Fitting a nanobody to the loops of a cupin protein

A site made mostly of loops poses an awkward chemical problem. This one mixes charges of both signs with glycines, prolines and a few larger nonpolar side chains, and a binder must compensate for the water it strips from any polar group it covers. The target is a cupin domain-containing protein from Solirubrobacterales, and the binder is a nanobody. Nothing here is measured in a laboratory: both the structures and the effects of each change are computed predictions.

The target sequence is: MTGFSTVNLLEIEDSTGDRAPGMEARFGRKHLNSRDLGVSLFRYAPNLRSPMAHSHREQEEAYVVVAGSGRVLLDDQVQDLHQWDVVRVAPEIVRAFEAGPNGLDIIAIGGPKPPEGDGVPGTAAWPDAQ

The starting nanobody is: QVKLQESGGGLVQPGESLTLSCAVSVRDIIFSIMGWYRQAPGKQREMVASIELDDDTNYLDSVKGRFTVSRDNTKNTVKLQMNSLKPEDTAIYYCNAVRGYYRKIDDYWGQGTQVTVSS

Numbering runs sequentially along each chain, with no antibody scheme. Every substitution is in the binder, and each mutant is made from and compared with the parent, the best design so far. The starting design has no reliably predicted position on the target, so its contacts are unknown.

The first mutant changes Ser32 to Ala in CDR1 and Leu53 to Asn in CDR2, and it ranks worse. One substitution removes a hydroxyl, and the other trades a hydrocarbon side chain for an amide. Neither parent nor mutant is docked with confidence, so contacts cannot explain the difference.

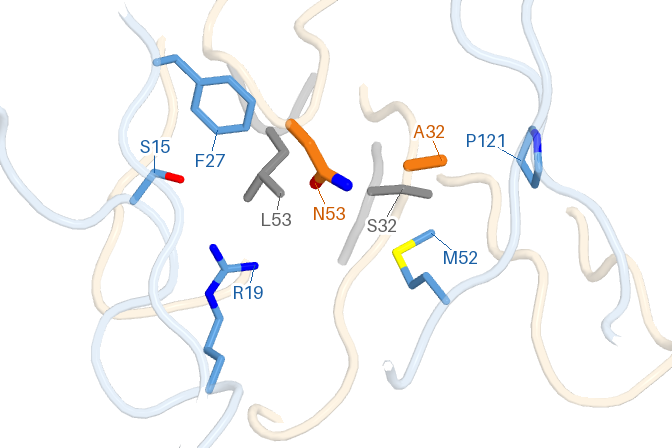
Leu53 to Asn and Ser32 to Ala, with old side chains in gray, new ones in orange, and target residues including Phe27 and Met52 in blue. Only one of the repeated predictions is pictured each time, with dashes for its possible hydrogen bonds; the text counts only contacts that most of the models share.

With Asp28 to Leu in CDR1, plus Tyr102 to Lys and Ile105 to Leu in CDR3, the predicted effect is negative. The binder loses an acid and an aromatic ring and gains a base, and its placement stays uncertain.

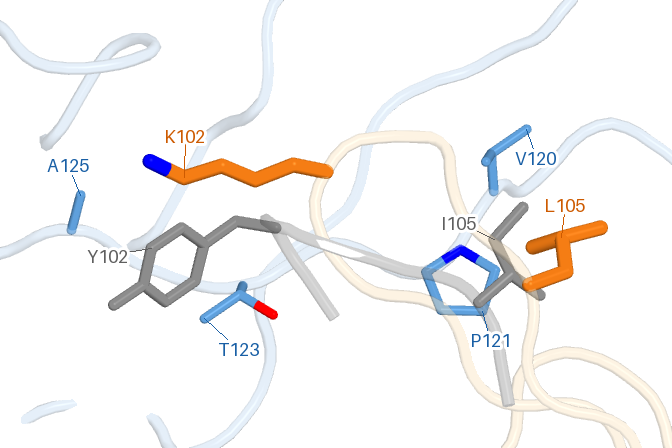
Tyr102 to Lys and Ile105 to Leu near target Pro121 and Thr123, with the parent laid onto the mutant's pose.

Combining Asp28 to Gly and Ile29 to Arg in CDR1 with Leu53 to Gly in CDR2 also ranks worse. The glycines may loosen both loops, though there is no trustworthy complex to check this against.

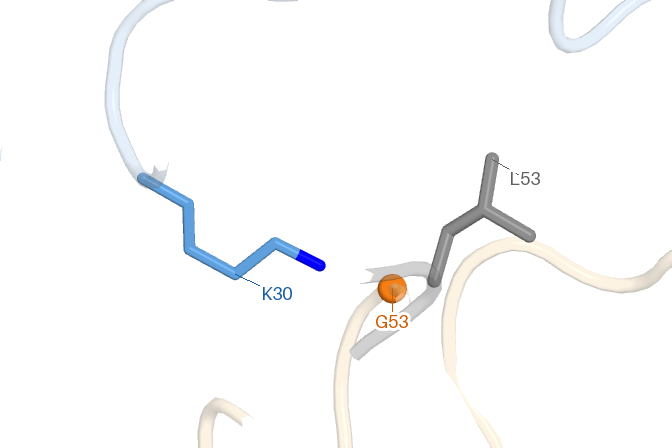
Leu53 to Gly near target Lys30, with the parent laid onto the mutant's pose.

When CDR1 takes Ile30 to Ser and Ile33 to Thr, the modelled interface deteriorates. Small alcohols offer less nonpolar surface than isoleucines, but the docking is too doubtful to say whether that is the cause.

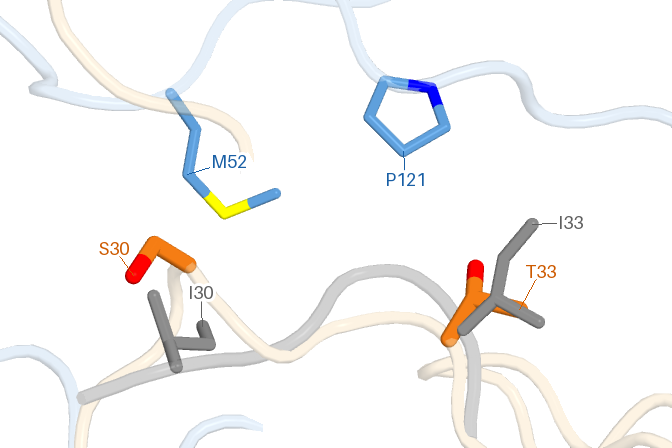
Ile30 to Ser and Ile33 to Thr near target Met52 and Pro121, with the parent laid onto the mutant's pose.

Ile30 to Trp, made alone, has a negative predicted effect. Here the substitution is isolated: in this background, isoleucine is preferred to a bulky indole at this CDR1 position, although neither design settles on the target.

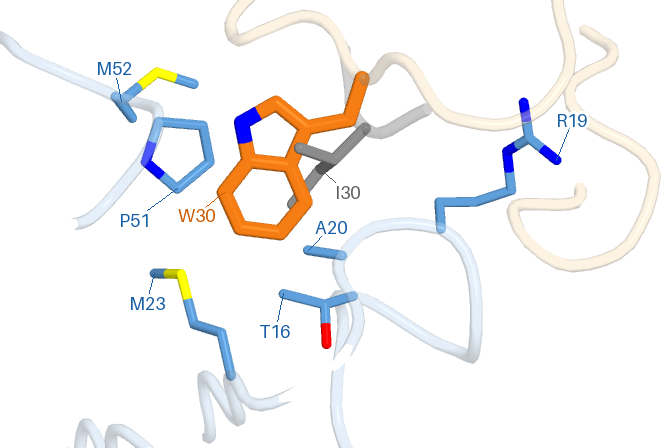
Ile30 to Trp among target Arg19, Pro51 and Met52.

A mutant with Leu53 to Ala and Asn58 to Asp in CDR2, and Tyr101 to Met in CDR3, ranks worse. It shortens a nonpolar side chain, adds a charge and drops a ring, without yielding dependable contacts. The starting design is still the parent.

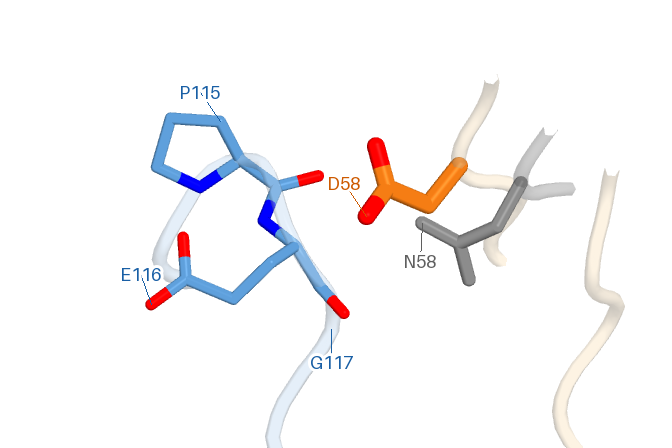
Asn58 to Asp beside target Pro115, Glu116 and Gly117.

Next come Asp28 to Pro, Ser32 to Gly, Asp54 to Gly and Tyr102 to Thr, and the predicted effect is negative. Charge, size and backbone freedom change across the three CDRs, and the complex remains too uncertain to interpret.

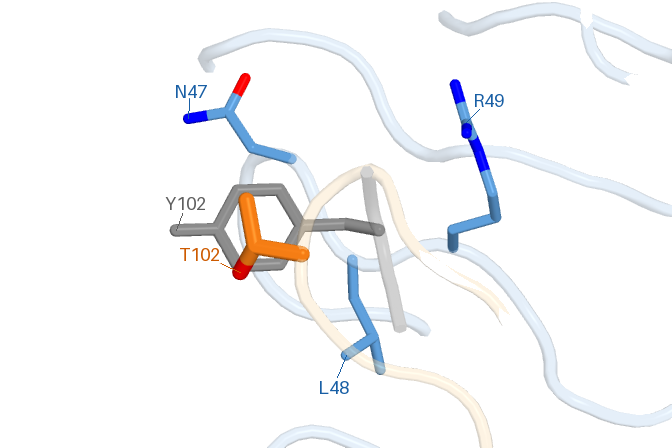
Tyr102 to Thr near target Asn47, Leu48 and Arg49, with the parent laid onto the mutant's pose.

With Tyr101 to Val and Arg103 to Gln, both in CDR3, the modelled interface improves. The binder now has a credible position, with Val101 grazing target Pro51 and the stretch from Gly122 to Ala124, and Gln103 brushing target Thr123 and Ala124. Such light contacts explain little by themselves. Perhaps shedding bulk or positive charge lets CDR3 lie along this target loop, but the two substitutions cannot be judged separately. Both are carried forward.

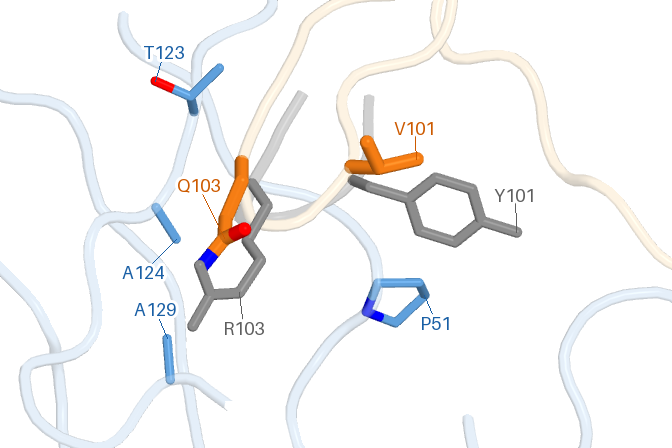
Tyr101 to Val and Arg103 to Gln with target Pro51, Thr123 and Ala124.

Asp28 to Asn in CDR1, with Val101 to Trp and Ile105 to Pro in CDR3, ranks far worse. In the parent, Asp28 only skims target Asp18 and Arg19, while Ile105 rests against target Pro121 and Gly122. The mutant can no longer be placed reliably. Tryptophan may be too large at 101, or proline may distort CDR3.

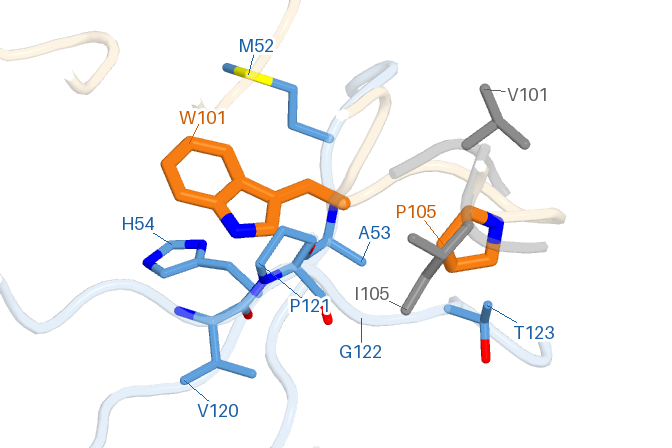
Val101 to Trp and Ile105 to Pro laid onto the parent's pose, near target Met52, Pro121 and Gly122.

The predicted effect is positive for Ile33 to Leu in CDR1, Asn58 to Ser in CDR2, and Tyr102 to Asp and Ile105 to Thr in CDR3. Leu33 keeps the packing against target Pro121, and Ser58 keeps the hydrogen bond to the backbone of target Glu116. Tyr102 lay against target Ser50, Pro51 and Trp126 and bonded to the backbone at Ser50 and Ala124. Asp102 retains only the Trp126 contact but adds a salt bridge to target Arg49, while Thr105 exchanges packing for a hydrogen bond to target Thr123.

Elsewhere, binder Ile29 and Glu52 gain hydrogen bonds to the backbone of target Arg19 and Gly119, respectively, and binder Ile30 meets target Pro51. The new charge pair is a plausible contributor, but the credit belongs to the group, and all four substitutions pass to the new parent.

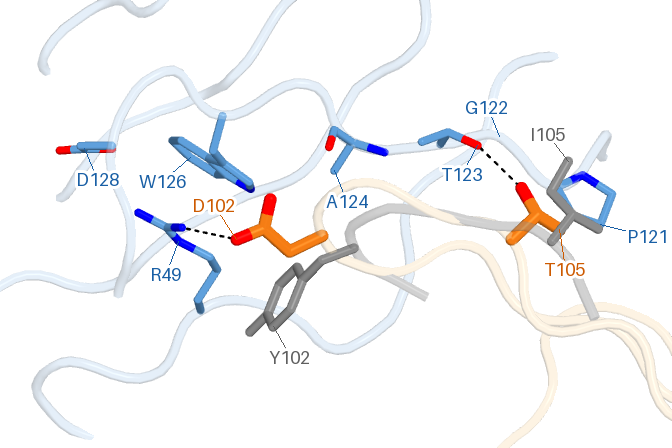
Tyr102 to Asp and Ile105 to Thr with target Arg49, Thr123 and Trp126.

Leu33 to Ile in CDR1, together with Leu53 to Met and Ser58 to Arg in CDR2, ranks worse. Position 33 still touches target Pro121, and Met53 covers target Ser15, Phe27 and Met52 as leucine does. Arg58 stays against target Glu116 but loses the hydrogen bond to its backbone and approaches target Arg57, where repulsion is likely. Binder Ile29 and Gly100 also lose their backbone bonds to target Arg19 and Ala53, and Ile30 leaves target Pro51, suggesting a wider shift.

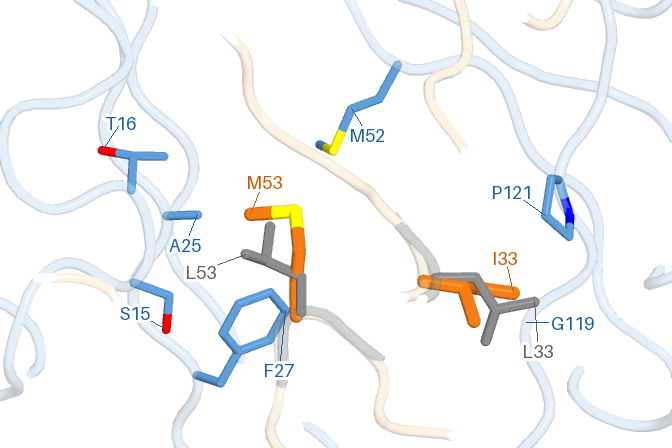
Leu53 to Met and Leu33 to Ile with target Ser15, Phe27, Met52 and Pro121.

With Asp56 to Gly in CDR2 and Arg99 to Asn, Val101 to Phe and Asp102 to Tyr in CDR3, the modelled interface deteriorates sharply. No convincing complex remains. The parent's Asp56 and Asp102 form salt bridges with target Lys113 and Arg49, and both acids are gone. Its Val101 pairs backbone to backbone with target Ala124, a close approach that a ring might obstruct, whereas Arg99 has only a glancing contact with target Pro51 to lose.

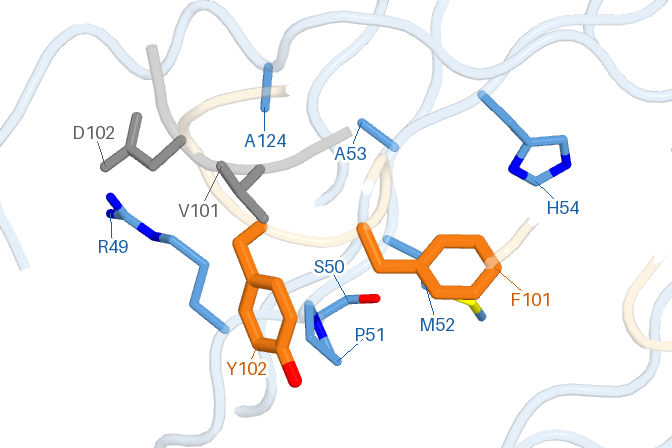
Asp102 to Tyr and Val101 to Phe laid onto the parent's pose, near target Arg49, Pro51 and Ala124.

Pairing Ile29 to Glu in CDR1 with Asp102 to Tyr in CDR3 has a strongly negative predicted effect. The docking becomes unreliable. Tyrosine cannot keep the salt bridge to target Arg49, yet an earlier parent was placed confidently with Tyr102, so that loss may not be the whole story. Ile29 bonds to target Arg19 through its backbone, and a charged side chain could upset the loop shape that presents it.

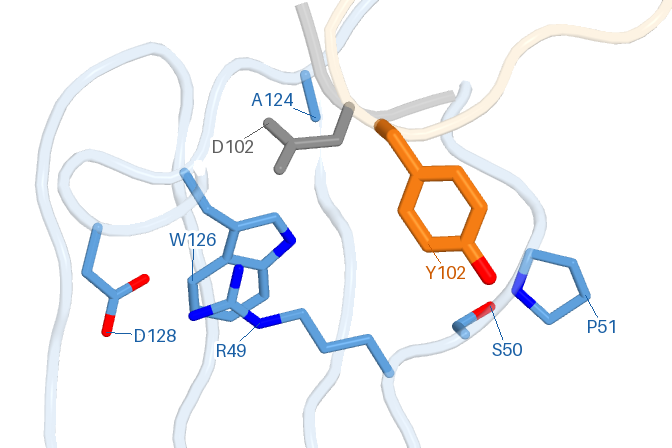
Asp102 to Tyr with target Arg49, Pro51 and Trp126.

Asp56 to Gln, a single substitution in CDR2, ranks better. The salt bridge to target Lys113 becomes a hydrogen bond, and the packing on that lysine stays. The longer side chain also reaches target Gly117 and bonds to the backbone of Pro114. Unlike a carboxylate, an amide can both donate and accept hydrogen bonds, which probably suits a loop that carries acids of its own. Elsewhere, binder Asp55 trades a backbone bond for a salt bridge with target Lys30, and Ile30 leaves target Pro51. At target Arg19, binder Thr74 gains a hydrogen bond, Asn76 loses one, and Arg27 brings a like charge close. Gln56 is kept.

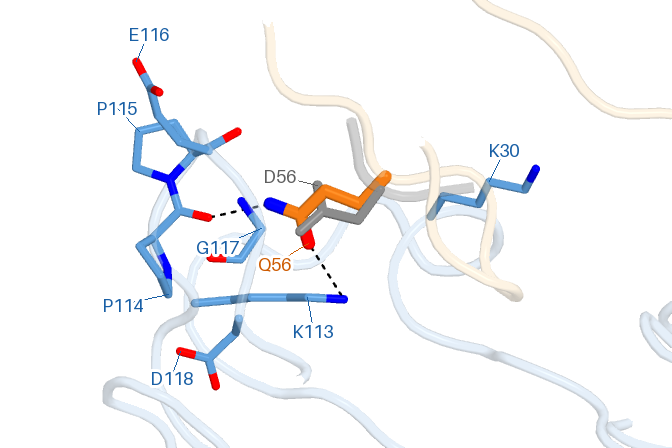
Asp56 to Gln with target Lys30 and the loop from Lys113 to Asp118.

After Asp28 to Asn and Ser32 to Pro in CDR1 and Thr105 to Ile in CDR3, the modelled interface improves. Positions 28 and 32 keep their partners, target Pro21 and Met52. Ile105 gives up the hydrogen bond to target Thr123 and leans on Gly122, and binder Gln103 loses touch with target Ala129. These contacts do not explain the gain, though proline may stiffen CDR1 in a useful shape. This mutant becomes the parent.

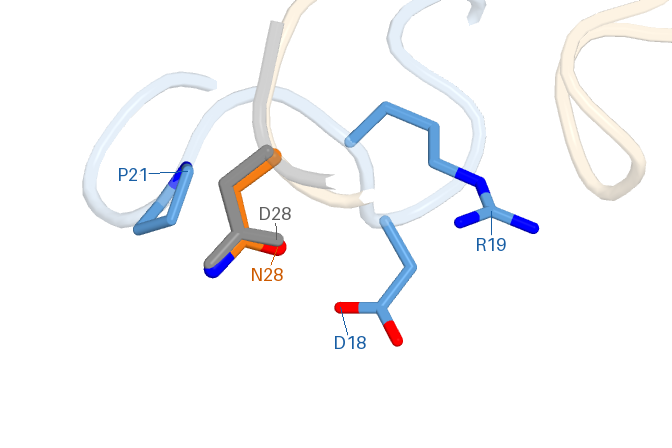
Asp28 to Asn beside target Asp18, Arg19 and Pro21.

A mutant carrying Ile29 to Ala, Ser58 to Arg, Arg99 to Tyr and Gly100 to Phe ranks far worse. Its position on the target is unresolved. In the parent's CDR3, Gly100 pairs with the backbone of target Ala53, where a phenyl ring may not fit, while Arg99 only grazes target Pro51 and Pro121. The changes at 29 and 58 could also disturb the contacts with target Arg19 and Glu116, so no single cause can be assigned.

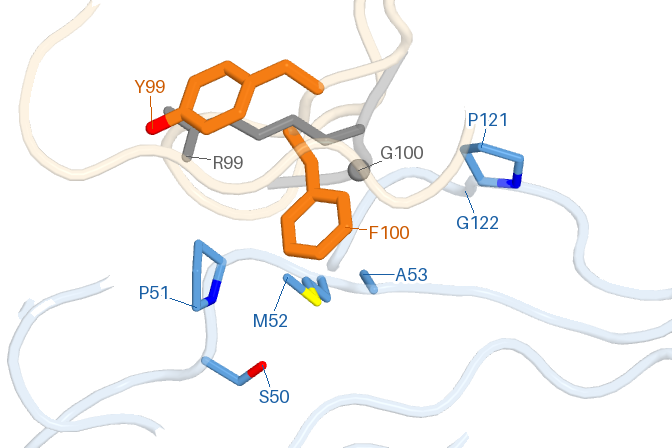
Gly100 to Phe and Arg99 to Tyr laid onto the parent's pose, near target Pro51, Ala53 and Pro121.

For Thr57 to Ser in CDR2 with Asp102 to Ser in CDR3, the predicted effect is strongly negative. Position 57 makes only faint contact near target Pro115, before and after. Ser102 bonds to the backbone of target Ala124 but gives up the Arg49 salt bridge and the Trp126 packing. Binder Gln103 loses its bonds to target Ala124 and Trp126, and Leu53 leaves target Met52, although Ile105 gains target Thr123. The acid at 102 probably helps hold CDR3 in register, but its loss is not tested alone.

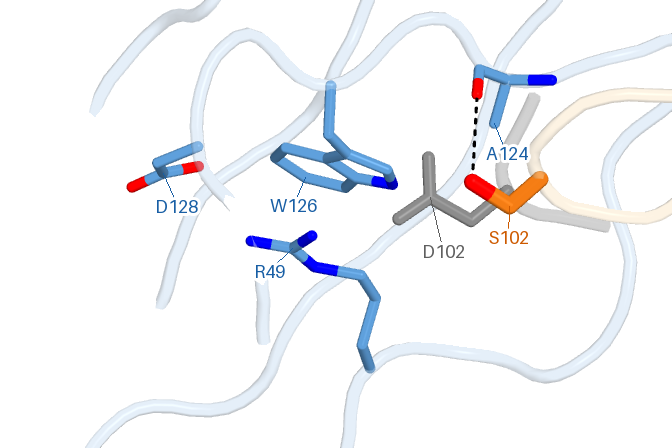
Asp102 to Ser with target Arg49, Ala124 and Trp126.

With Arg27 to Ser in CDR1, Glu52 to Asp and Asp54 to Glu in CDR2, and Val98 to Leu in CDR3, the modelled interface deteriorates greatly. Confidence in the docking is lost. Both parent acids pair with target Lys113, while Glu52 also bonds to the backbone of target Asp118 and Gly119, and Asp54 lies against target Phe27. Their replacements keep the charge but alter the reach, so length may matter. Leucine could also crowd target Pro121, where Val98 sits. Any benefit from removing Arg27's charge beside target Arg19 is not enough to compensate.

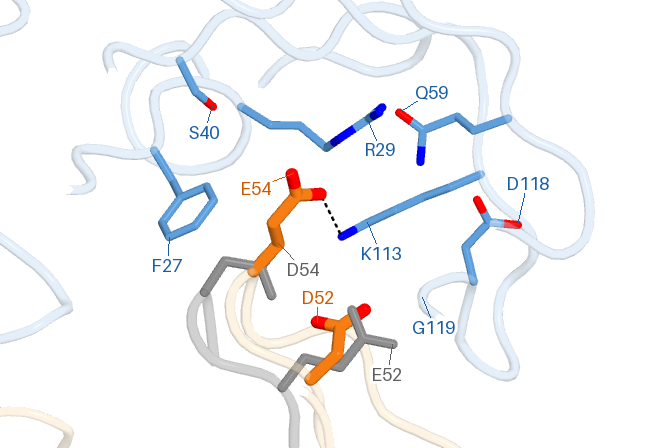
Asp54 to Glu and Glu52 to Asp with target Phe27, Lys113, Asp118 and Gly119.

The best design overall is therefore the parent produced by Asp28 to Asn, Ser32 to Pro and the return to Ile105. It also carries Leu33, Gln56, Ser58, Val101, Asp102 and Gln103. It ranks far better than the start, and its interface is predicted with confidence.

Its sequence is: QVKLQESGGGLVQPGESLTLSCAVSVRNIIFPLMGWYRQAPGKQREMVASIELDDQTSYLDSVKGRFTVSRDNTKNTVKLQMNSLKPEDTAIYYCNAVRGVDQKIDDYWGQGTQVTVSS

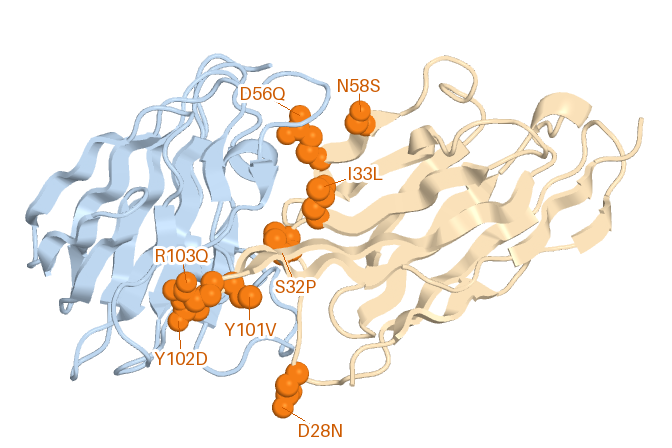
The final complex, with the target in pale blue, the binder in pale orange, and side chains that differ from the start as orange spheres.

The predictions favor a binder that pairs with the target's exposed backbone and sets acids against its basic residues. In CDR3, this means glycine at 100 against target Ala53, a compact valine at 101 and a neutral glutamine at 103 along target Ala124, and aspartate at 102 for target Arg49. In CDR2, Glu52 and Asp54 share target Lys113, and Asp55 meets target Lys30. Position 56 does better with glutamine than with aspartate, the only gain traced to a single substitution.

Medium-sized nonpolar side chains supply much of the modelled packing: Leu53 on target Phe27 and Met52, Ile30 and Pro32 on Met52, Leu33 and Val98 on Pro121, and Ile105 on Gly122. Binder Ile29 and framework Thr74 hold target Arg19 through their backbones. The predictions disfavor mutants that put aromatic rings at 100 or 101, remove the acid at 102, place arginine at 58, or alter the length of the acids at 52 and 54. Each of those changes came with others, so they are cautions rather than separately established rules.